# Side-chain requirements of a minibinder against a LysR-family regulator

The target, a LysR-family transcriptional regulator from Pseudomonadota, is modelled with this sequence: MNETNESLDLNLLRVFLAIWDLRSLTAAGDRLGLTQPAISHALRRLRDRFNDPLFVRAANRMLPTDAAVRLHEPLDQAFAIINRALKERVAFDPQVTQRTFRIAMSDIAEVYSLPQLMTKLTRIAPLARIDVVPLAPDAVVGAMRSGEVDLAIGYVKNGEEDCSSIDIFNDRFVCIVRAGHPIGRTGLRKSNCAGLRFFYARITSPVHHQPIEQWFSDRGAGPQIAVRGHFMVAPEIVRHSDLAAIFPESLALRLHRAKDFRLLDLPFDLPLIEVKVHSHSRFASDMGIKWMCETAAKILKEDG

The starting design is an 80-residue minibinder: SSSYDLPMDGLSPEEQKIIQKLFDLVMDVVEIAFNAKSEEALEAAKQKIRDAQKENPDLLSGMADAFEKWLAGIKLSDSN

Co-folded model of the target and the binder:
């Protein structure tokens, strides 16, 4: 690959803008640190591309043509786009970035993650912005591939082939009930769960979802689902009823007025909840995404 | 900040490729805007660029919003 020709192409914007400002090929060359043959070559390539002289000699100056006048603002803005790419993804600096990071998180992942992230990020990347994008796990890889989101925190379906992942922490599911619930005295066992009624928010990870639904489907021995709803309302329903809910232990311990709840072990085995940061391999060269993934993982490991 | 200073020296081959591809894209946008004869032709050309970038979103990573704001704001030069 001939980098000399590509380097000269990138100089086209610099040369146009310098001649525009300085009205002199000699001054433009001096400003840019380019030889006069290099300046002349860049101007010739610009002229060919736009089929116009762009600058013409008038006495002791180079004056813009009408075409160059029309091109000035678009070319100045094009240069700003290139400069932004250098700043935000190639020569990324967290202290000055104004980049918006779009992060896919479920409600559960958001409650785990976002408060802890923002506590630290306001100091180490003070001008960066975070947009949380709520996506179902089966939509996340496609959204990362398309650039709709930059990274994901939590569980991602079918991410193994196309994503890089960083482990953050493990949690476990427990049963929560109100503090005074009768079942709290005995604990939850297979022998006493048939009369227990649940508020159930569907858990989207298959390794957790299938055993839980099998437990509810166990004829005459499994508990009853009384309400199906969204995860976010479960604590308030549990606080004000005899309904139980399946809930992450670490999050239950952080609930407002956590002493209003009793945490009980489930009477069957479930895999741990593995919380990870994911990014799509297509963007491996984006240093901003890399930095955010590594930083989020570090922050959440320390606090999780 | 000098408006002509880009930190181009010392870029890795991968970084140079990204910047070269981005340069080609922005110059294509400017050329389309410069040559467009009607508002319909300009908007059709902008849409072709958007569609092509859906297939290569890594090029605009970190600046997709800035690029779209720029692209959407491009007008026929003679309409000034």
């Amino acid at each position: 690959m001939n980098e000399t020709n590509e380097s000269l192409d990138l100089n086209l914007l610099r040369v146009f803008l310098a001649i525009w400002d300085l009205r002199s090929l000699t001054a433009a060359g001096d400003r840019l640190g380019l030889t006069q043959p290099a300046i002349s070559h860049a101007l010739r390539r610009l002229r060919d591309r736009f089929n116009d002289p762009l600058f013409v000699r008038a006495a002791n100056r180079m004056l813009p043509t009408d075409a160059a006048v029309r091109l000035h603002e678009p070319l100045d803005q094009a240069f700003a786009i290139i400069n932004r790419a250098l700043k935000e993804r190639v020569a990324f600096d967290p202290q000055v970035t104004q980049r918006t990071f779009r992060i896919a998180m479920s409600d559960i992942a958001e409650v785990y993650s976002l408060p802890q992230l923002m506590t630290k990020l306001t100091r180490i990347a003070p001008l960066a912005r975070i947009d949380v994008v709520p996506l179902a796990p089966d939509a996340v890889v496609g959204a990362m591939r398309s650039g709709e989101v930059d990274l994901a925190i939590g569980y991602v379906k079918n991410g193994e082939e196309d994503c890089s992942s960083i482990d953050i922490f493990n949690d476990r599911f427990v049963c929560i009930v109100r503090a005074g619930h009768p079942i709290g005295r005995t604990g939850l066992r297979k022998s006493n769960c048939a009369g227990l009624r649940f508020f159930y928010a569907r858990i989207t990870s298959p390794v957790h979802h299938q055993p839980i639904e099998q437990w509810f489907s166990d004829r005459g021995a499994g508990p009853q689902i009384a309400v199906r709803g969204h995860f976010m309302v479960a604590p308030e329903i549990v606080r004000h009823s005899d309904l139980a809910a399946i809930f992450p232990e670490s999050l239950a311990l952080r609930l407002h007025r956590a002493k209003d709840f009793r945490l009980l072990d489930l009477p069957f085995d479930l895999p741990l909840i593995e919380v990870k940061v994911h990014s799509h391999s297509r963007f491996a060269s984006d240093m901003g995404i890399k930095w955010m993934c590594e930083t989020a993982a570090k922050i959440l490991k320390e606090d999780g | 900040s000098s408006s002509y200073d880009l930190p181009m020296d010392g870029l890795s081959p991968e970084e140079q490729k990204i910047i070269q591809k981005l340069f080609d894209l922005v110059m294509d946008v400017v050329e389309i805007a410069f040559n467009a004869k009607s508002e319909e032709a300009l908007e059709a050309a902008k849409q072709k660029i958007r569609d092509a970038q859906k297939e290569n979103p890594d090029l605009l990573s970190g600046m997709a919003d800035a690029f779209e704001k720029w692209l959407a704001g491009i007008k026929l030069s003679d309409s000034n």

The site is largely helical. Target residues L13, F50, L75, A78, F79, I81, I82 and L86 form a hydrophobic surface bordered by R31, R49, R70 and R89. The binder covers it with an N-terminal loop and helices 1 and 3.

All structures and outcomes here are computed, so statements about binding describe predicted interface quality and have not been tested experimentally. Each mutant is made from, and compared with, the best design so far, called the working design.

## The interface periphery and helix 2

The first mutant, P57A, changes a helix 3 proline that rests against target S146, R282 and F283. It is predicted to be tolerated, and the working design stays as it is. Alanine only grazes S146, which suggests that the proline's packing contributes little.

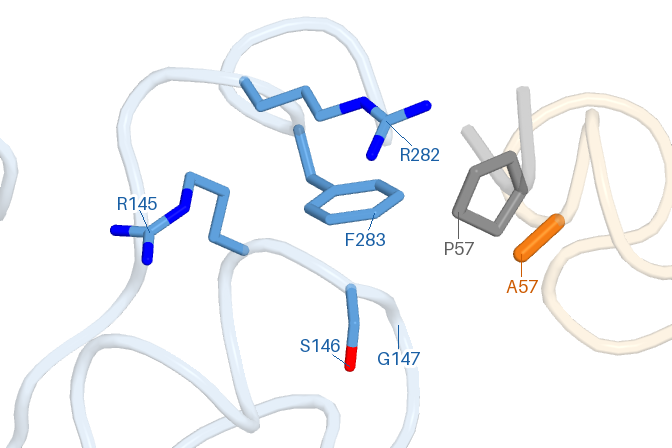
P57A, with the old side chain in gray, the new one in orange, and target R145, S146, G147, R282 and F283 in blue. Here and below, any dashes link polar atoms that lie close in one sampled model; the description keeps to bonds found in a majority of the models.

D5Q removes a charge from a binder loop position that lightly contacts target F79 and N83. The ranking hardly moves, and D5 stays. Glutamine makes the same marginal contacts, so the charge seems unimportant.

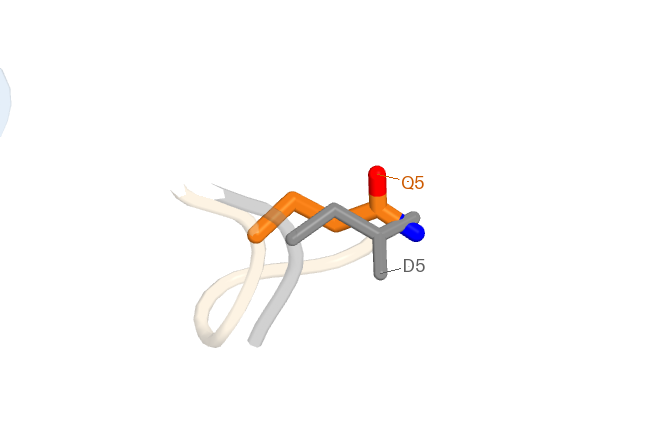
D5Q, with no target residue near enough to draw.

I18N/D28Y alters helix 1, where I18 skims target R89 and S285 and D28 forms a salt bridge with target R49. The pair is neutral in silico and is not kept. N18 has no stable partner, and Y28 trades the salt bridge for packing against target M1. The bridge appears dispensable, although the new contact may compensate.

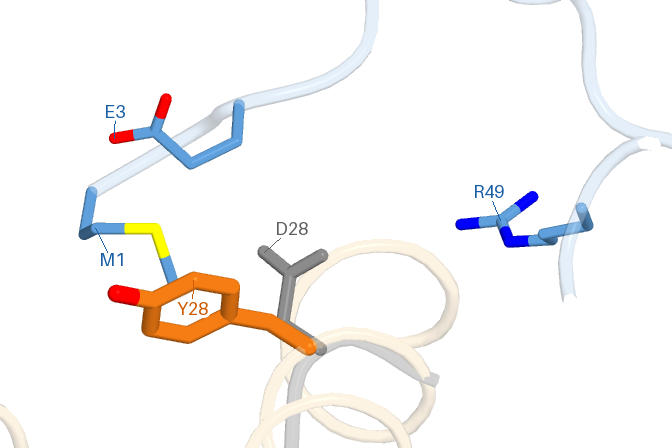
D28Y beside target M1, E3 and R49.

A52L enlarges a helix 2 residue that has no lasting contact with the target. This mutant ranks higher and becomes the working design. Leucine does not engage the target either, but contacts change elsewhere: binder P7 reaches target K87, binder E15 pairs with target R89, and binder F23 exchanges target D9 for F79. Binder L6 and I19 lose target L86 and L10, respectively. Leucine may adjust the packing of the binder's own helices, though no direct contact explains the gain.

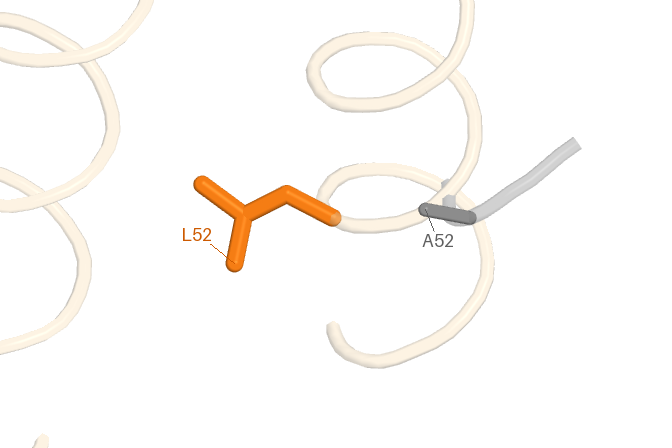
A52L, with the old binder overlaid on the new pose and no target residue in range.

## Helices 1 and 3 along the hydrophobic surface

In S2A/E31K, the loop serine brushes target R31, while the helix 1 glutamate packs against target R49 and forms a salt bridge with it. The mutant ranks level with the working design and is set aside. A2 remains peripheral, and K31 lies against target R49 and F50. Binder D24 now pairs with R49, which may offset the charge reversal, as may the packing of lysine's long aliphatic stem.

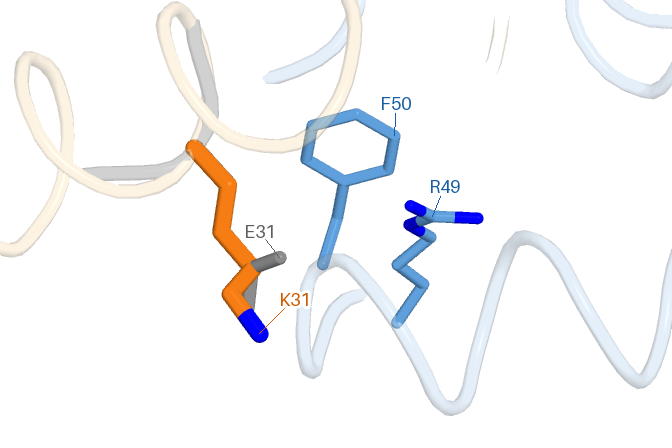
E31K near target R49 and F50, with the old binder overlaid on the new pose.

L22V/F34L shrinks two hydrophobic residues of helix 1: L22, which touches target I82, and F34, which sits among target F50, A67, R70 and L71. It is predicted to bind far more weakly and is discarded. V22 scarcely reaches I82, and L34 retains only a glancing contact with R70. The smaller side chains probably leave this surface poorly covered, but their separate effects are unresolved.

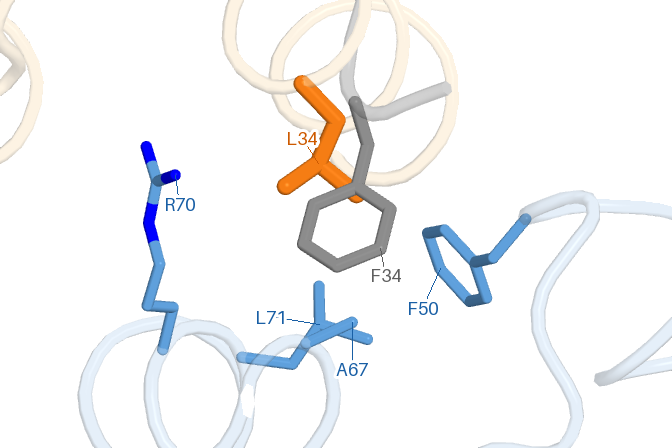
F34L with target F50, A67, R70 and L71.

S2N/W70F pairs another change to the loop serine with one in helix 3, where W70 contacts target P74, Q77, A78 and I81 and hydrogen-bonds to the P74 backbone. The prediction is essentially unchanged, and neither mutation is retained. In a shifted pose, F70 keeps only Q77 and A78, having no ring NH to donate, while N2 hydrogen-bonds to the backbone of target R31. A gain at one position could be masking a loss at the other.

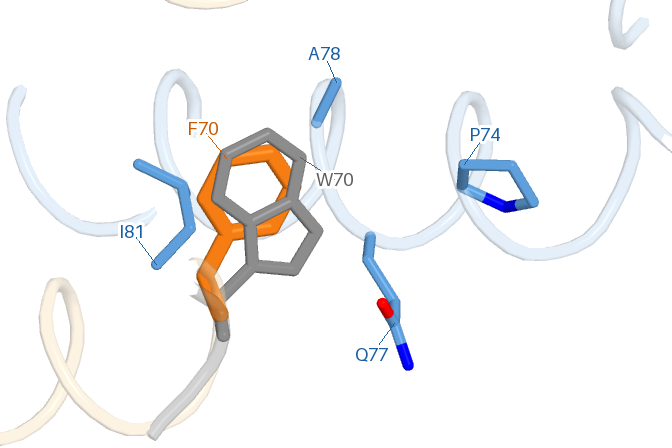
W70F against target P74, Q77, A78 and I81, with the old binder superposed on the new pose.

L6V/F34Y shortens a loop leucine that contacts target F79 and N83, and adds a hydroxyl to the binder ring lying among target F50, A67, R70 and L71. It performs comparably in silico and is not adopted. V6 keeps only F79, whereas Y34 preserves the ring's contacts and hydrogen-bonds to R70. Set beside L22V/F34L, this is consistent with a preference for an aromatic ring at position 34.

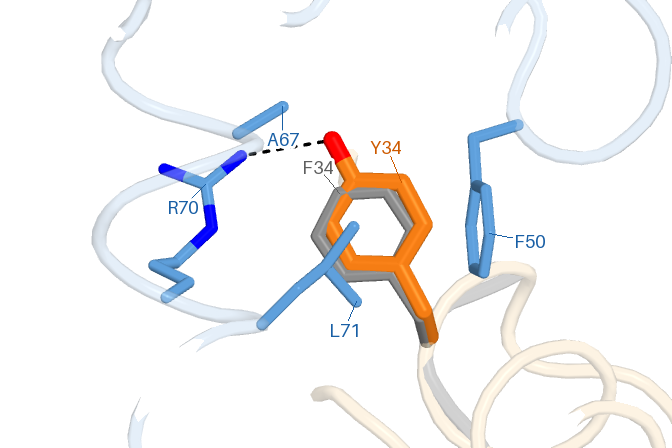
F34Y among target F50, A67, R70 and L71, with the old binder overlaid on the new pose.

V26R/V30R replaces two helix 1 valines, the first touching target A78 and the second target F50 and L75. The combination is predicted to be severely damaging, so both valines stay. R26 contacts target A78 and I82 and hydrogen-bonds to the A78 backbone, R30 lies against target L71, P74 and L75, and binder F34 loses target R70. These new contacts probably cannot repay the cost of burying bulky, charged groups on a nonpolar surface.

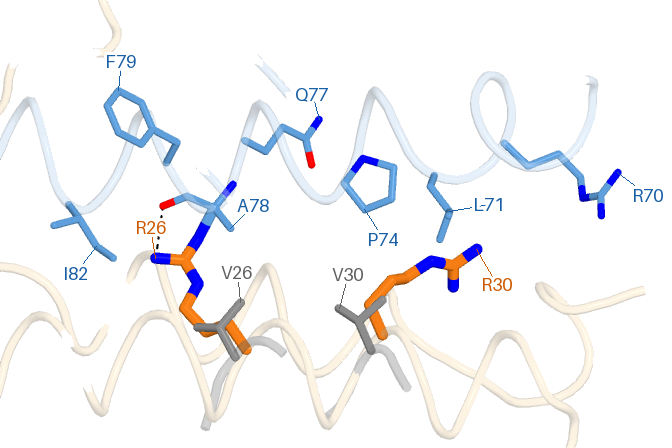
V26R/V30R with target R70, L71, P74, Q77, A78, F79 and I82.

M27L places a branched side chain where helix 1 meets target L13 and F50. Its rank is about the same, and methionine remains. Leucine holds both contacts and adds target L12 and L75. Either hydrophobic residue seems to fill the space adequately, and touching more neighbours brings no evident benefit.

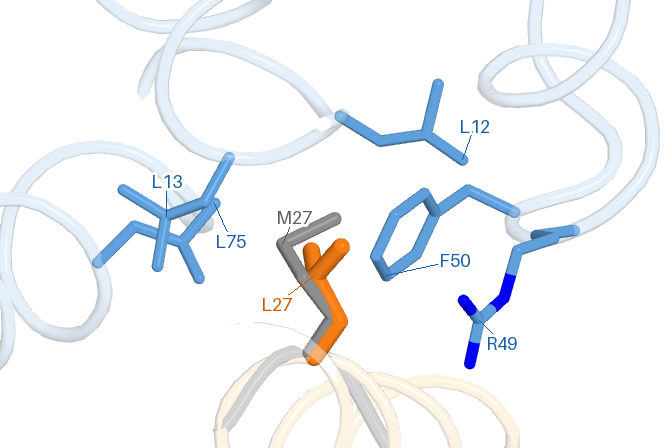
M27L near target L12, L13, R49, F50 and L75, with the old binder superposed on the new pose.

## Helix 1 and the N-terminal loop

E31R reverses the charge of the binder glutamate paired with target R49, this time as a single mutation. It is predicted to be tolerated but is not carried forward. The arginine packs against target R49 and F50 despite the nearby like charge, and binder D24 again forms a salt bridge with R49. As with lysine, a long side chain and a substitute acidic partner appear sufficient.

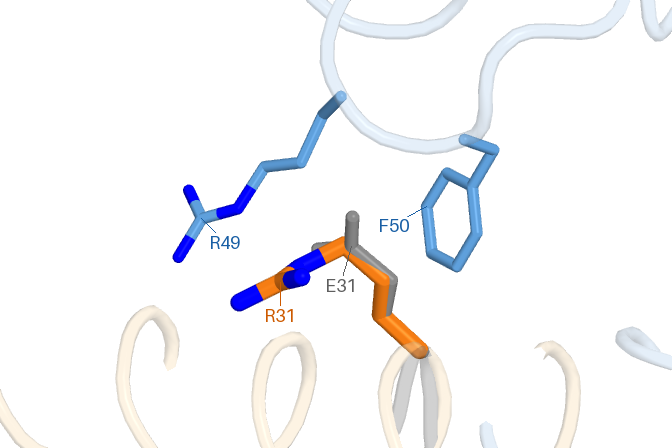
E31R beside target R49 and F50, with the old binder overlaid on the new pose.

Q20K introduces a charge at a helix 1 position resting on target L10. No clear difference emerges, and Q20 is kept. Lysine leaves L10 and only brushes target S7, suggesting that the original contact matters little.

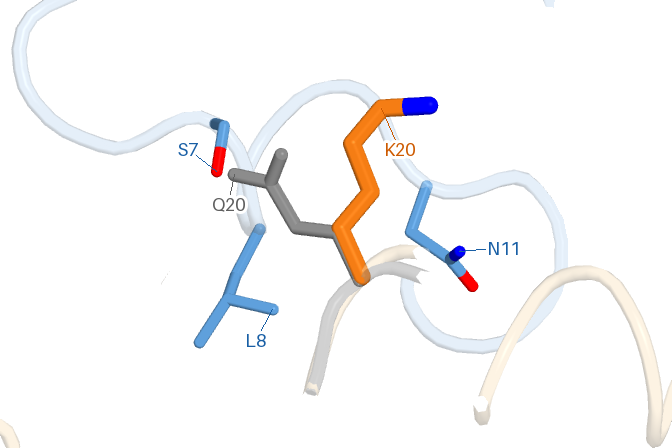
Q20K near target S7, L8 and N11, with the old binder superposed on the new pose.

Y4W enlarges a loop residue nestled among target L17, A18, D21, R31 and L32, with hydrogen bonds to target D21 and, through its backbone, target R14. The mutant ranks alongside the working design, which keeps its tyrosine. Tryptophan preserves these interactions and extends to target L22 and F79. The pocket seems to accept either ring without rewarding the larger one.

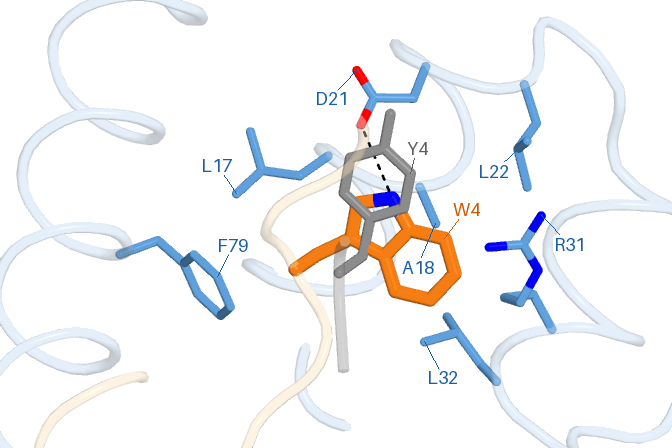
Y4W among target L17, A18, D21, L22, R31, L32 and F79, with the old binder overlaid on the new pose.

F23I/D28W changes the helix 1 phenylalanine that contacts target L10, L13, F79 and I82, along with the aspartate paired with target R49. It underperforms by a wide margin in silico and is dropped. I23 retains only L10 and I82, and W28 finds no steady partner. The pose shifts, separating binder L22 from target I82 and binder M27 from target F50. Because I18N/D28Y gives up the same salt bridge without penalty, loss of the F23 ring is the likelier cause, although tryptophan may carry its own cost.

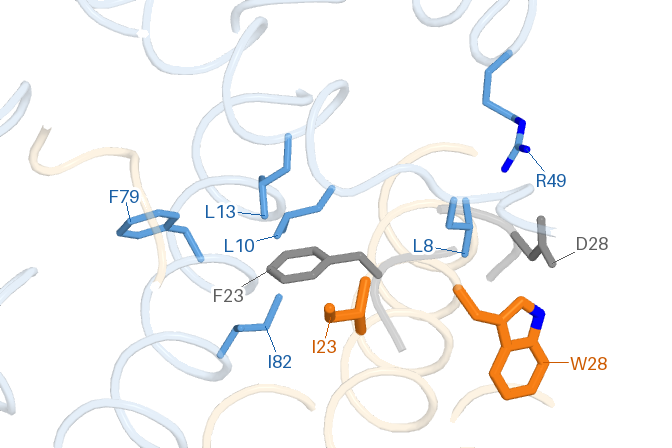
F23I/D28W with target L8, L10, L13, R49, F79 and I82.

S2E/E31N revisits the binder serine that skims target R31 and the glutamate that engages target R49. This mutant ranks lower and is rejected. E2 makes no stable contact, N31 hardly reaches target R49 and F50, and binder N35 loses its hydrogen bond to the R49 backbone. Since glutamate, lysine and arginine all serve at position 31, asparagine may simply be too short, though S2E could also contribute.

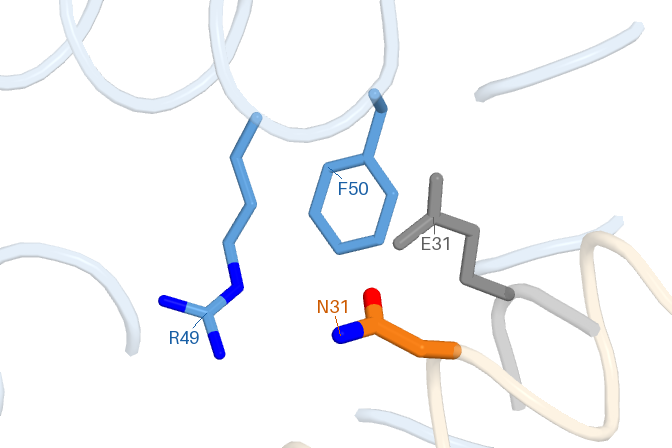
E31N near target R49 and F50, with the old binder superposed on the new pose.

## Helices 2 and 3 beside the interface

Q53I/S61G changes one residue in helix 2 and one in helix 3, neither in steady contact with the target in the working design. The mutant is predicted to bind more tightly, and both mutations are kept. I53 and G61 also lack stable target contacts, so direct interactions do not account for the result. Isoleucine might alter internal packing and glycine might relax the local backbone, but neither is tested alone.

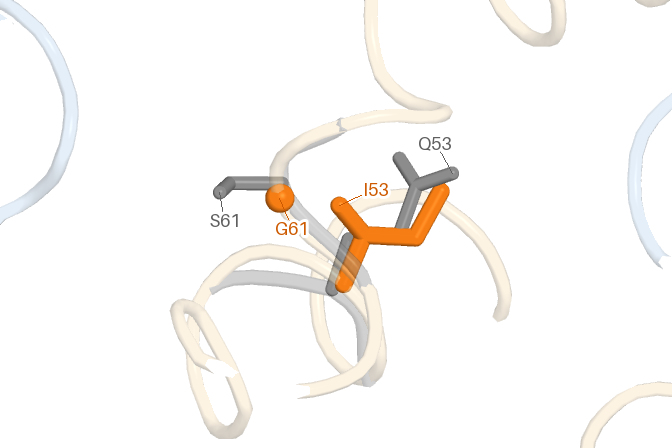
Q53I/S61G, with the old binder overlaid on the new pose and no target residue near enough to draw.

## The interface as a whole

The best design overall is A52L/Q53I/S61G, which ranks far above the starting design and has a confidently predicted interface. Its sequence is: SSSYDLPMDGLSPEEQKIIQKLFDLVMDVVEIAFNAKSEEALEAAKQKIRDLIKENPDLLGGMADAFEKWLAGIKLSDSN

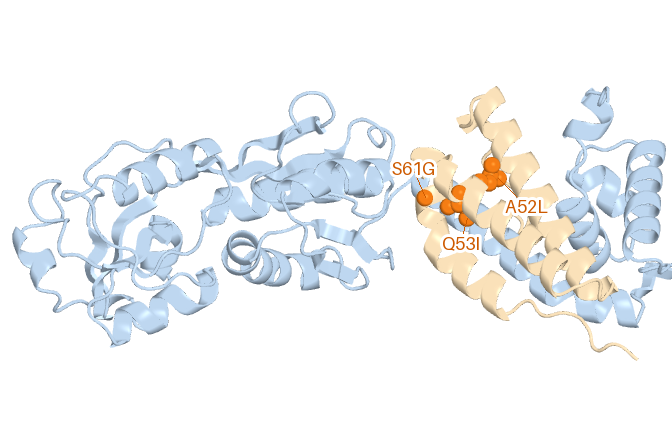
The final complex, with the target in pale blue, the binder in pale orange, and the side chains changed by A52L/Q53I/S61G as orange spheres.

The predictions favor a continuous hydrophobic face on binder helix 1. This means aromatic rings at position 23, against target L13, F79 and I82, and at position 34, against target F50, A67, R70 and L71. Between them, the favored binder residues are leucine at 22, compact nonpolar side chains at 26 and 30, and methionine or leucine at 27. Binder position 31, beside target R49 and F50, appears to need length more than a particular charge.

On the flanks, the models accept tyrosine or tryptophan at binder position 4 and an aromatic residue at 70. Binder M63, A66 and F67 cover target I81, I82 and A85, while binder E15 and D58 pair with target R89.

The changes to avoid, each seen only in a double mutant, are shrinking the large hydrophobic residues of helix 1, placing arginines at 26 and 30, and shortening residue 31. Extra contacts at already occupied positions bring no clear predicted gain. The predictions instead favor preserving the contact face and varying the supporting positions in helices 2 and 3.